# Mutations in an antibody Fv modelled against a ribonuclease P protein

Target, the ribonuclease P protein component from a Chlorobiota bacterium: MVKLRPLKRRKEIQHLWEQGQRLTSAMMTVVVLYREGENKGDVGYVVSVPRRRVRQAVERNRLRRLMRAALCTAVKQMQSTEGDIPFRAVGLVWRGSEEKPVKRLRLWDILPQVRELLRRAWEGCL

Starting Fv, with heavy chain (HC) and light chain (LC) each numbered sequentially: VH: QVQLVESGPGRVKPSQTLSLTCTVSGDPSGNLKGILNWIRQPAGKELEWIGRIRSNGNAYYNPSLKSRVTISVDRSKNEFSLTLNSVTAADTAVYFCGRFIYSDARAYWGQGTLVTVSS VL: AIQMTQSPSTLSASVGDRVTITCRASQDIYGLIAWYQQKPGKAPKLLIYDLSFRASGVPTRFSGSGSGTEFTLTISSLQPDDFASYYCQQQDKYYTFGRGTKVEIK

Backbone model:
Amino acid sequence: MVKLRPLKRRKEIQHLWEQGQRLTSAMMTVVVLYREGENKGDVGYVVSVPRRRVRQAVERNRLRRLMRAALCTAVKQMQSTEGDIPFRAVGLVWRGSEEKPVKRLRLWDILPQVRELLRRAWEGCL
Amino acid sequence: QVQLVESGPGRVKPSQTLSLTCTVSGDPSGNLKGILNWIRQPAGKELEWIGRIRSNGNAYYNPSLKSRVTISVDRSKNEFSLTLNSVTAADTAVYFCGRFIYSDARAYWGQGTLVTVSS
Amino acid sequence: AIQMTQSPSTLSASVGDRVTITCRASQDIYGLIAWYQQKPGKAPKLLIYDLSFRASGVPTRFSGSGSGTEFTLTISSLQPDDFASYYCQQQDKYYTFGRGTKVEIK
Repeated sequence: MVKLRPLKRRKEIQHLWEQGQRLTSAMMTVVVLYREGENKGDVGYVVSVPRRRVRQAVERNRLRRLMRAALCTAVKQMQSTEGDIPFRAVGLVWRGSEEKPVKRLRLWDILPQVRELLRRAWEGCL
Repeated sequence: QVQLVESGPGRVKPSQTLSLTCTVSGDPSGNLKGILNWIRQPAGKELEWIGRIRSNGNAYYNPSLKSRVTISVDRSKNEFSLTLNSVTAADTAVYFCGRFIYSDARAYWGQGTLVTVSS
Repeated sequence: AIQMTQSPSTLSASVGDRVTITCRASQDIYGLIAWYQQKPGKAPKLLIYDLSFRASGVPTRFSGSGSGTEFTLTISSLQPDDFASYYCQQQDKYYTFGRGTKVEIK
């Protein structure tokens, strides 16, 4: 199935942030670049947890791992249920959690939020 | 206001094909946008999912019905349709068409149509 | 296919009660669950999708939650309009309804 590839080149990441379309919830912002033409190939990704939102580096690293896992799972589920993925790249930006401290967050807290935002972005492509 | 209306015969003989059409109207952003579902409910019984389709033709069916069922879309008529082959009395139910749109967080349903399978 | 075990099958409650309905999936469905309300002779009405998101226009007294294979619909303060049947539905590739819960006036 489609694979997620971390974006590592600064210009690719900057392009995503500058040109991607944004959808925002209380918990996070999703930024997407749509494919041109056929929906094939790897999906580039980047996750961001701003220091102002999560002060401890250990917690930011843990949260980035959870967000990557949620993104991977959501994209696989969307491909299984929707077919071809329309995204060339996806960025996730953490905004906060009102109900749980970061150290108690689990994949179940994050995955539905990521998936709902991505499904809204997918529907906008059709 | 968005409306879904089921149409088709109310009675079908055993071994024949049941065909239903759902006509969608009232959405200027695209009547067939979203996930388009068929479900059914025998009298006094539980809801059963038949299948779903997107306007691009991607369809998924209940595995227990897959050999007999087809769902299709006609974008020019704002319709999506259900075909169920080789029906028996067990296929007697109220059939509903439905539409869910993520961007609106809304589900829309028809009123349902009773289909009776009898000689 | 994924099985959904919904309980209880029938529940008697009074206006103002907190009502809890449970569904258990036979395997991990990663929160791909919806909840529907249905009144006799009517189409189902979507309450909750993707675990915890309320459909547009659904009162805040309805909430969905869960983890693993266990999922819950909660009505925080039952209203007269809430006496109905409720169905969970897993919404992975192939959808599956639970058998339903009838909420009756006590």

All structures and binding effects are computed estimates that would need experimental confirmation.

## CDR-H3 and the surrounding contacts

Round 1 combined HC Ser103→Asn/LC Phe53→Tyr. The serine, in CDR-H3, had hydrogen-bonded to target Glu123 through both side chain and backbone, and the CDR-L2 phenylalanine had rested against target Pro112, Gln113 and Glu116. The pair was a large predicted loss for binding relative to the parent, the best design so far. No reliable pose emerged, so neither mutation could be singled out.

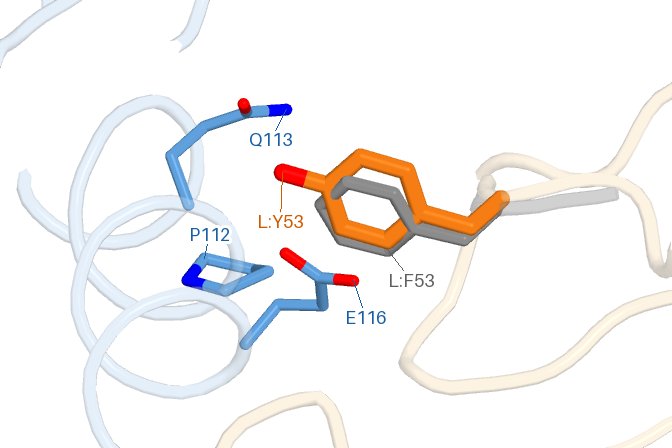
LC Phe53→Tyr, overlaid on the parent's pose near target Pro112, Gln113 and Glu116, with the old side chain gray, the new one orange and target residues blue. Here and below, any dashes link polar atoms that lie close in one sampled model; some don't hold up in repeat predictions, and the text doesn't count them.

Round 2 tested HC Tyr60→Asn/LC Asp28→Trp. The CDR-H2 tyrosine had packed against target Thr81, while the CDR-L1 aspartate only grazed target Trp108. Against the parent, predicted binding was far weaker. The complex could not be modelled with confidence; lost packing and added bulk were both possible causes.

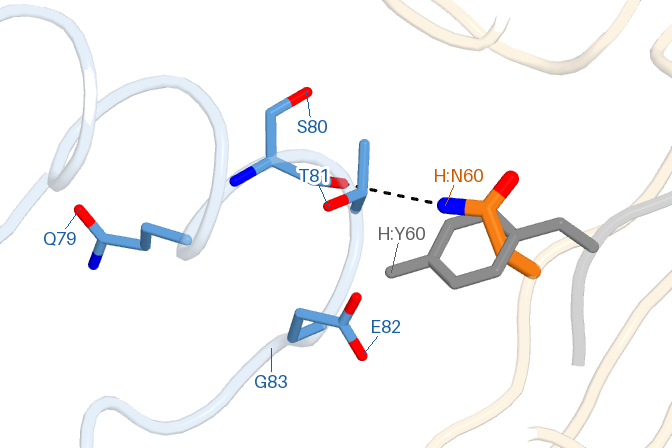
HC Tyr60→Asn beside target Ser80, Thr81 and Glu82.

In round 3, HC Tyr102→Gly removed a CDR-H3 side chain that had hydrogen-bonded to target Arg119 and lain across Arg119, Arg120 and Glu123, with a backbone bond to the last. Its effect was to reduce predicted binding sharply. No dependable pose remained, probably because glycine both stripped away a broad contact surface and loosened the loop.

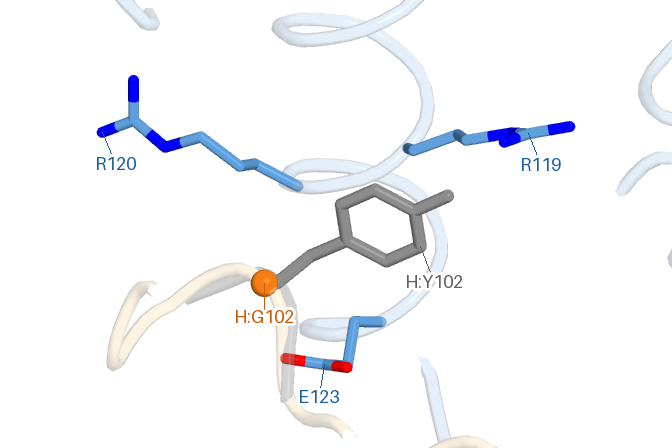
HC Tyr102→Gly, overlaid on the parent's pose near target Arg119, Arg120 and Glu123.

Round 4 paired HC Tyr102→Trp/LC Tyr49→Ala, enlarging the same CDR-H3 residue and truncating a framework tyrosine that had packed against and hydrogen-bonded to target Glu116. This was likely a major setback for predicted binding. The binding mode became uncertain. Two hydrogen-bonding hydroxyls had gone at once, and their contributions could not be separated.

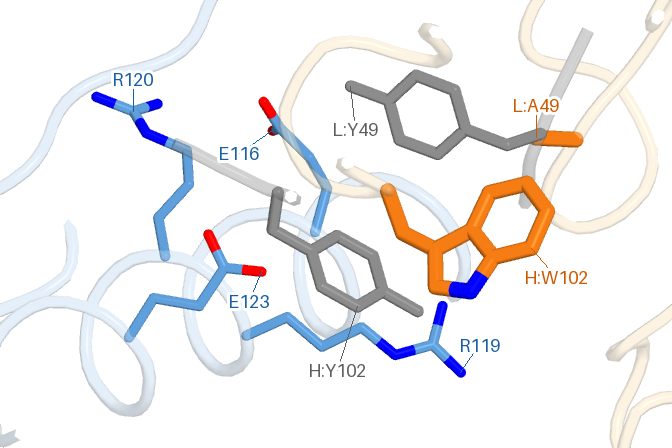
HC Tyr102→Trp/LC Tyr49→Ala with target Glu116, Arg119, Arg120 and Glu123.

Round 5 introduced HC Asn58→Ile/HC Tyr102→His. The CDR-H2 asparagine had bonded to the backbone of target Glu82, and the tyrosine had spanned target Arg119, Arg120 and Glu123. The modelled interface was likely worse than the parent's. The isoleucine hardly reached Glu82. The histidine bonded to target Glu116 and still lay against Arg119, but no longer bonded to it, while LC Asp50 gained a salt bridge to target Arg115 and came close to the like-charged Glu116. That repulsion and the lost bonds may have outweighed the new contacts.

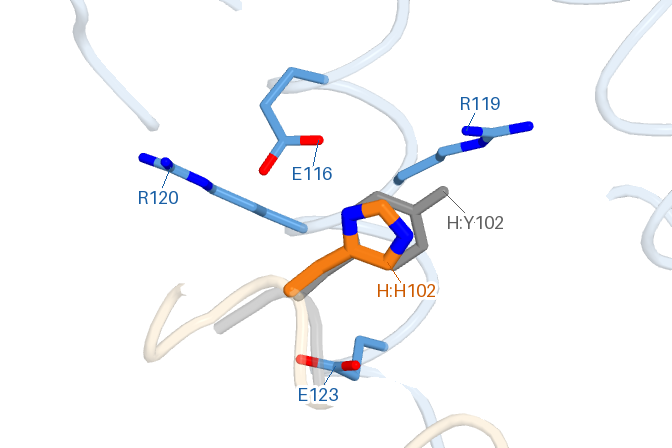
HC Tyr102→His among target Glu116, Arg119, Arg120 and Glu123.

## CDR-L2, CDR-H2 and adjacent loops

Round 6 made LC Ser52→Thr/LC Phe53→Leu in CDR-L2. The serine had no stable target contact, and the phenylalanine had covered target Pro112, Gln113 and Glu116. The predicted binding verdict was an improvement, and this variant became the parent. The leucine retained packing on Pro112 and Glu116, the threonine brushed Pro112, and LC Asp50 also settled against it. HC Asn58 and HC Tyr60 gained bonds to the target Thr81 backbone, although three backbone bonds elsewhere were lost. A compact aliphatic side chain may have let the loop sit better on this helix, but neither mutation was tested alone.

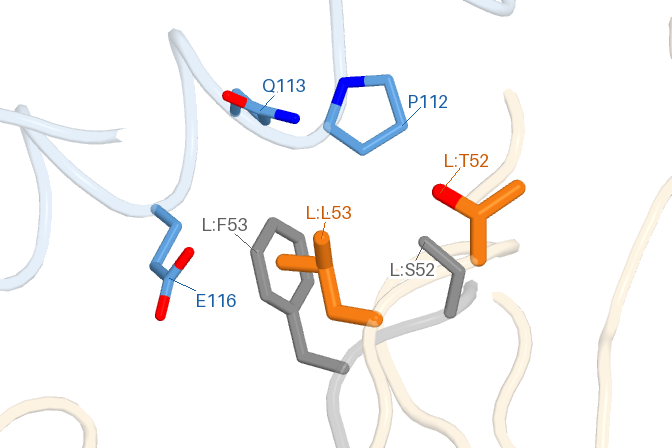
LC Ser52→Thr/LC Phe53→Leu against target Pro112, Gln113 and Glu116.

Round 7 applied HC Tyr60→Gln/HC Ile101→Glu. The tyrosine had packed on target Thr81 and bonded to the backbones of Ser80 and Thr81; the CDR-H3 isoleucine had only skimmed target Glu123. Together they were a large loss for predicted binding. The glutamine made only marginal contact with Ser80 and Thr81, the glutamate remained at the edge of Glu123, and HC Tyr102 lost its bond to target Arg119. Both the missing ring and the acid placed near another acid plausibly contributed.

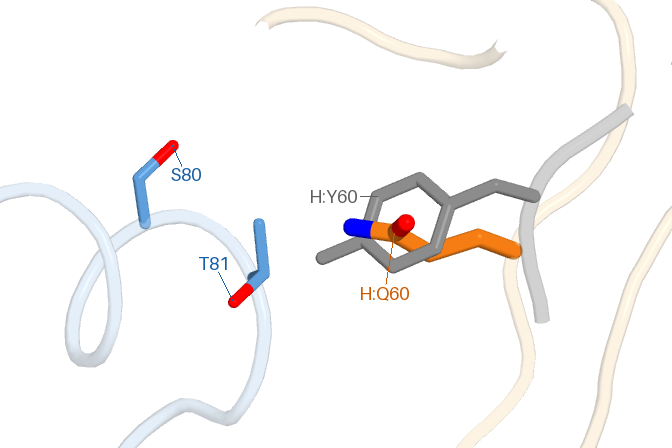
HC Tyr60→Gln facing target Ser80 and Thr81.

Round 8 examined LC Tyr30→Ile/LC Asp50→Lys. The CDR-L1 tyrosine had contacted target Thr73 and Gln77, with its backbone bonded to target Arg115. The CDR-L2 aspartate had lain against target Pro112 and formed a salt bridge with Arg115. Compared with the parent, the pair was predicted to bind far more weakly. No trustworthy pose was obtained. Reversing the charge beside an arginine was the more obvious suspect, though it was not isolated.

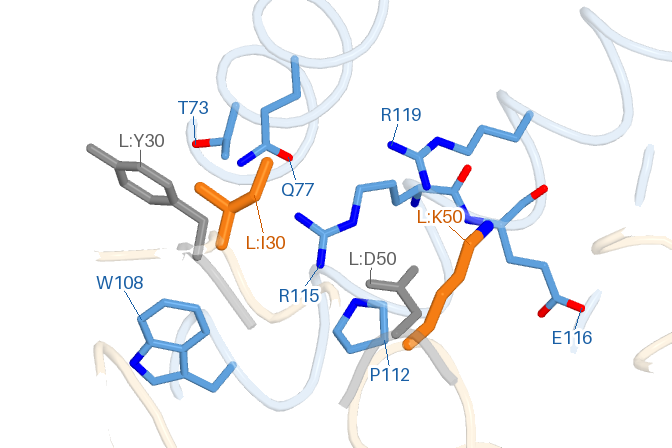
LC Tyr30→Ile/LC Asp50→Lys, overlaid on the parent's pose near target Thr73, Gln77, Pro112, Arg115 and Arg119.

## The light-chain face and the interface periphery

In round 9, LC Gln91→Arg changed a CDR-L3 residue with no persistent target contact. What it did was boost predicted binding, and it was carried forward. The arginine also made no steady contact. Nearby LC Lys93 gained a bond to the target Ser80 backbone, while HC Ser103 lost its side-chain bond to target Glu123. An indirect effect on the loop was possible, but the contacts did not clearly explain the gain.

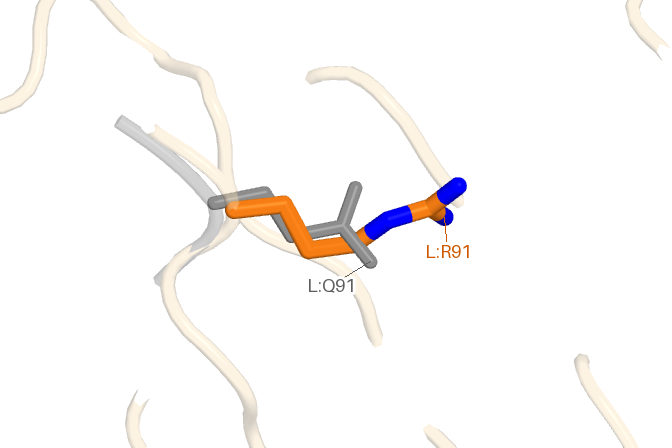
LC Gln91→Arg, with no target residue close enough to be drawn.

Round 10 combined LC Tyr30→Trp/LC Tyr49→Lys. The first tyrosine had packed on target Gln77 and made a backbone bond to target Arg115; the second had supplied packing and a hydrogen bond to target Glu116. In the prediction, this was likely a setback. The tryptophan kept the backbone bond but lay against target Thr73 and Trp108, the lysine formed a salt bridge with Glu116, and LC Lys93 lost its bond to target Ser80. An exposed ion pair may have been a poor substitute for ring packing, although the tryptophan could equally have been responsible.

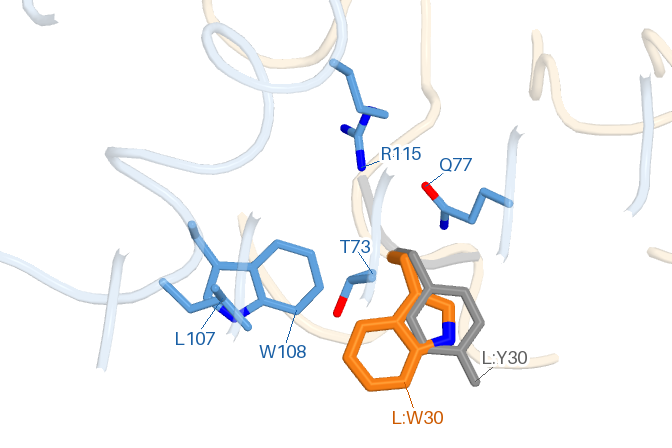
LC Tyr30→Trp near target Thr73, Gln77, Trp108 and Arg115.

Round 11 tested HC Asn31→Phe/LC Thr52→Tyr. The CDR-H1 asparagine had no lasting target contact, and the CDR-L2 threonine had only brushed target Pro112. The computed interface was likely better than the parent's, and both mutations were kept. The tyrosine packed across target Asp109, Pro112 and Gln113, bonding to the Asp109 backbone and to Gln113. HC Ser103 regained its bond to target Glu123, and LC Lys93 added one to the Ser80 side chain. Because the phenylalanine stayed off the target, the tyrosine's reach along the helix was the likelier explanation, though unproven.

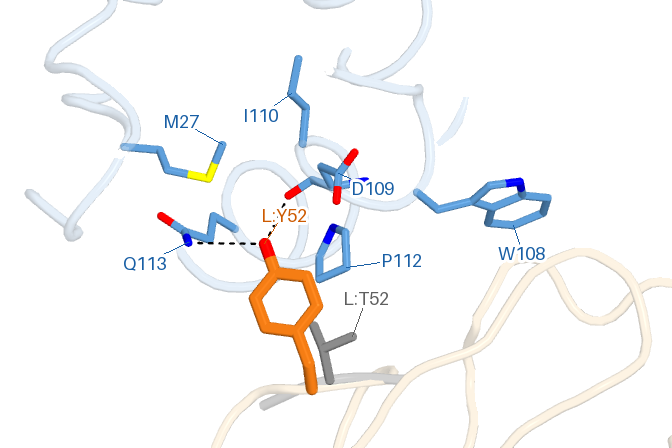
LC Thr52→Tyr alongside target Asp109, Pro112 and Gln113.

## Contacts around target Thr81, Glu123 and the intervening helix

Round 12 made HC Asn58→Arg, replacing a side chain that had bonded to the target Thr81 backbone. Predicted binding held steady, and the parent was retained. The arginine packed against target Glu82 and bonded to its backbone, but HC Arg52 lost its salt bridge to that residue. One contact appeared simply to have been traded for another.

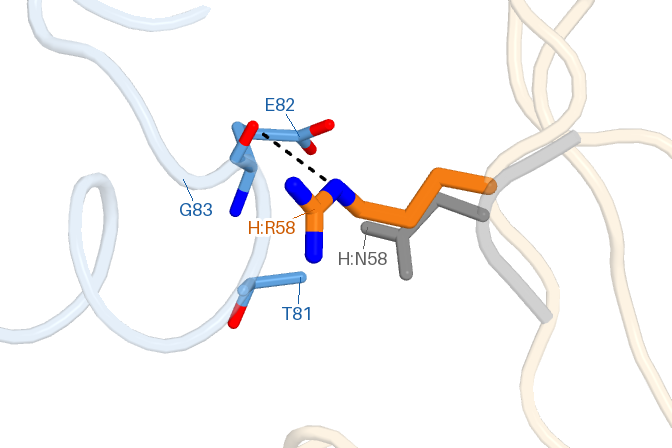
HC Asn58→Arg beside target Thr81, Glu82 and Gly83.

Round 13 removed two hydroxyls with HC Tyr60→Phe/LC Tyr52→Phe. The HC tyrosine had packed on target Thr81 and bonded to its backbone; the LC tyrosine had covered target Asp109, Pro112 and Gln113, bonding to Asp109 and Gln113. The change was a large predicted loss for binding. Both rings kept their packing but lost their hydrogen bonds, and the salt bridges from HC Arg52 to target Glu82 and LC Asp50 to target Arg119 disappeared. At least one hydroxyl therefore seemed important for positioning the Fv.

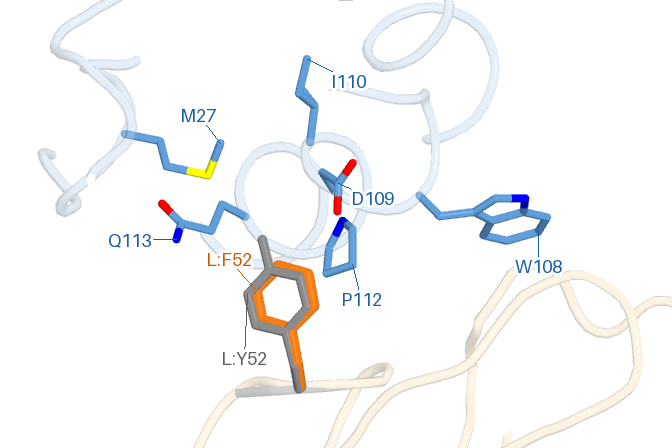
LC Tyr52→Phe against target Asp109, Pro112 and Gln113.

In round 14, HC Tyr102→Glu replaced the ring that had bonded to target Arg119 and stretched over Arg119, Arg120 and Glu123. Relative to the parent, modelled binding was weaker. The glutamate kept the backbone bond to Glu123 and some packing on Arg119, but formed no salt bridge and sat near the negative charge of Glu123. Reduced coverage and repulsion probably both counted against it.

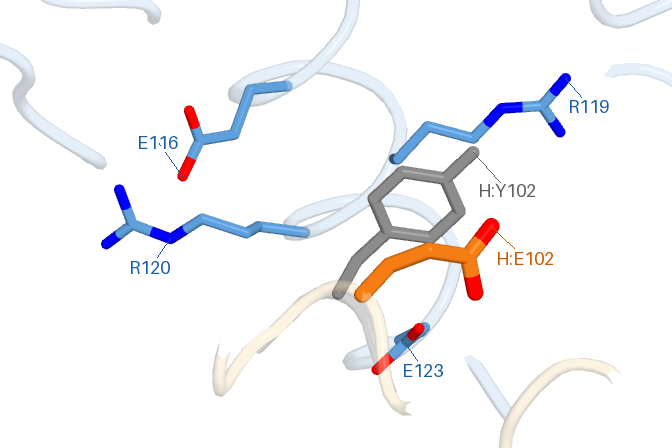
HC Tyr102→Glu among target Glu116, Arg119, Arg120 and Glu123.

Round 15 paired HC Tyr60→His/HC Ser103→Glu. The tyrosine had packed against and bonded to target Thr81, and the serine had held target Glu123 by side chain and backbone. The net effect was to reduce predicted binding. The histidine preserved both Thr81 contacts, whereas the glutamate kept only the backbone bond, and LC Lys93 let go of target Ser80. Replacing a hydrogen-bond donor with an acid beside Glu123 was a plausible cause, though the histidine could not be excluded.

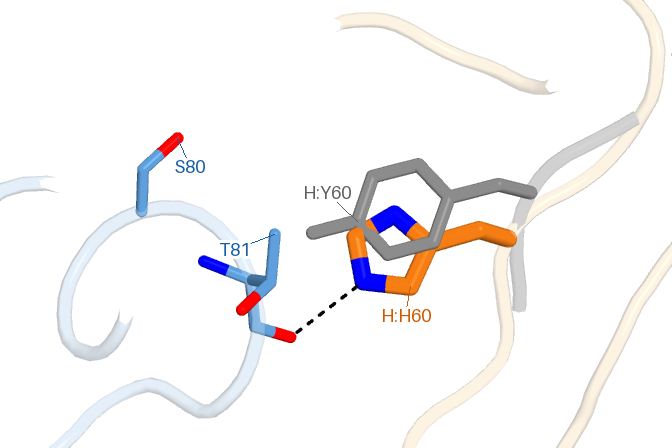
HC Tyr60→His next to target Ser80 and Thr81.

Round 16 introduced HC Arg54→His/LC Tyr30→Thr. The CDR-H2 arginine had formed salt bridges with target Glu82 and Glu123 and touched Trp122, while the tyrosine had bonded to target Arg115 through its backbone. For predicted binding this was likely a wash, and the parent stood. The histidine packed against and bonded to Glu82, and the threonine added bonds to target Gln77 and Arg115. These gains apparently offset the lost salt bridges and the reduced contact of HC Tyr102 with the target.

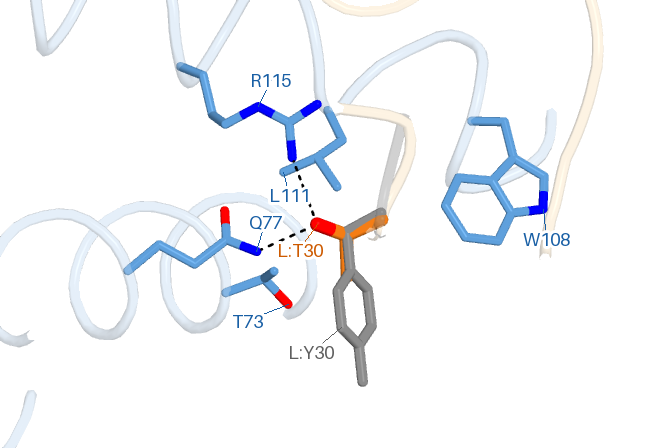
LC Tyr30→Thr near target Gln77, Trp108 and Arg115.

## The final complex and the target's preferences

The best design came from round 11 and differed from the start by HC Asn31→Phe/LC Ser52→Tyr/LC Phe53→Leu/LC Gln91→Arg. It was predicted to bind far better than the starting Fv, with a confidently modelled interface.

Final sequence: VH: QVQLVESGPGRVKPSQTLSLTCTVSGDPSGFLKGILNWIRQPAGKELEWIGRIRSNGNAYYNPSLKSRVTISVDRSKNEFSLTLNSVTAADTAVYFCGRFIYSDARAYWGQGTLVTVSS VL: AIQMTQSPSTLSASVGDRVTITCRASQDIYGLIAWYQQKPGKAPKLLIYDLYLRASGVPTRFSGSGSGTEFTLTISSLQPDDFASYYCQQRDKYYTFGRGTKVEIK

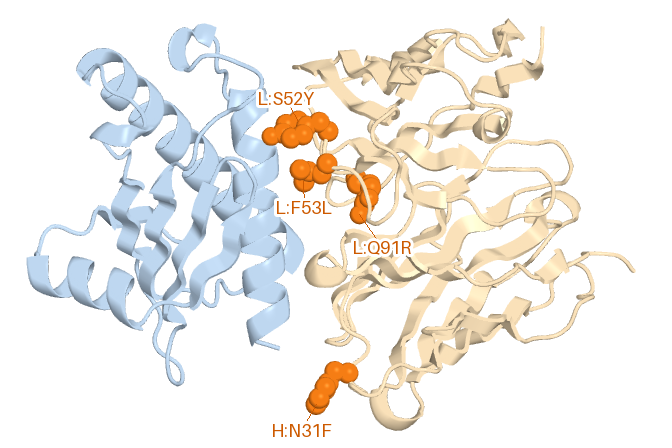
The whole final complex, with the target pale blue, the binder pale orange and side chains that differ from the start shown as orange spheres.

The predictions favored a binder that followed the target helix from Trp108 to Glu123 and also held Ser80, Thr81 and Glu82. Tyrosine suited this surface, probably because it combined packing with hydrogen bonding: HC Tyr102 across target Arg119, Arg120 and Glu123, HC Tyr60 on Thr81, LC Tyr49 on Glu116, and LC Tyr52 on Asp109, Pro112 and Gln113. The evidence was firmest for HC Tyr102, where single mutations fared worse; the others were changed only in pairs.

Around these rings, the favored design placed a leucine at LC 53 against target Pro112, an acid at LC 50 near target Arg115 and Arg119, and a small hydrogen-bond donor at HC 103 for target Glu123. HC Arg52 and HC Arg54 met the target's glutamates, and LC Lys93 held target Ser80. LC Arg91 helped without steady contact. HC 58 tolerated arginine, and histidine at HC 54 was tolerated together with threonine at LC 30.

The predictions disfavored variants that shrank the four anchoring tyrosines or removed their hydroxyls, put a positive charge at LC 50, or introduced glutamate at HC 101, 102 or 103, close to target Glu123.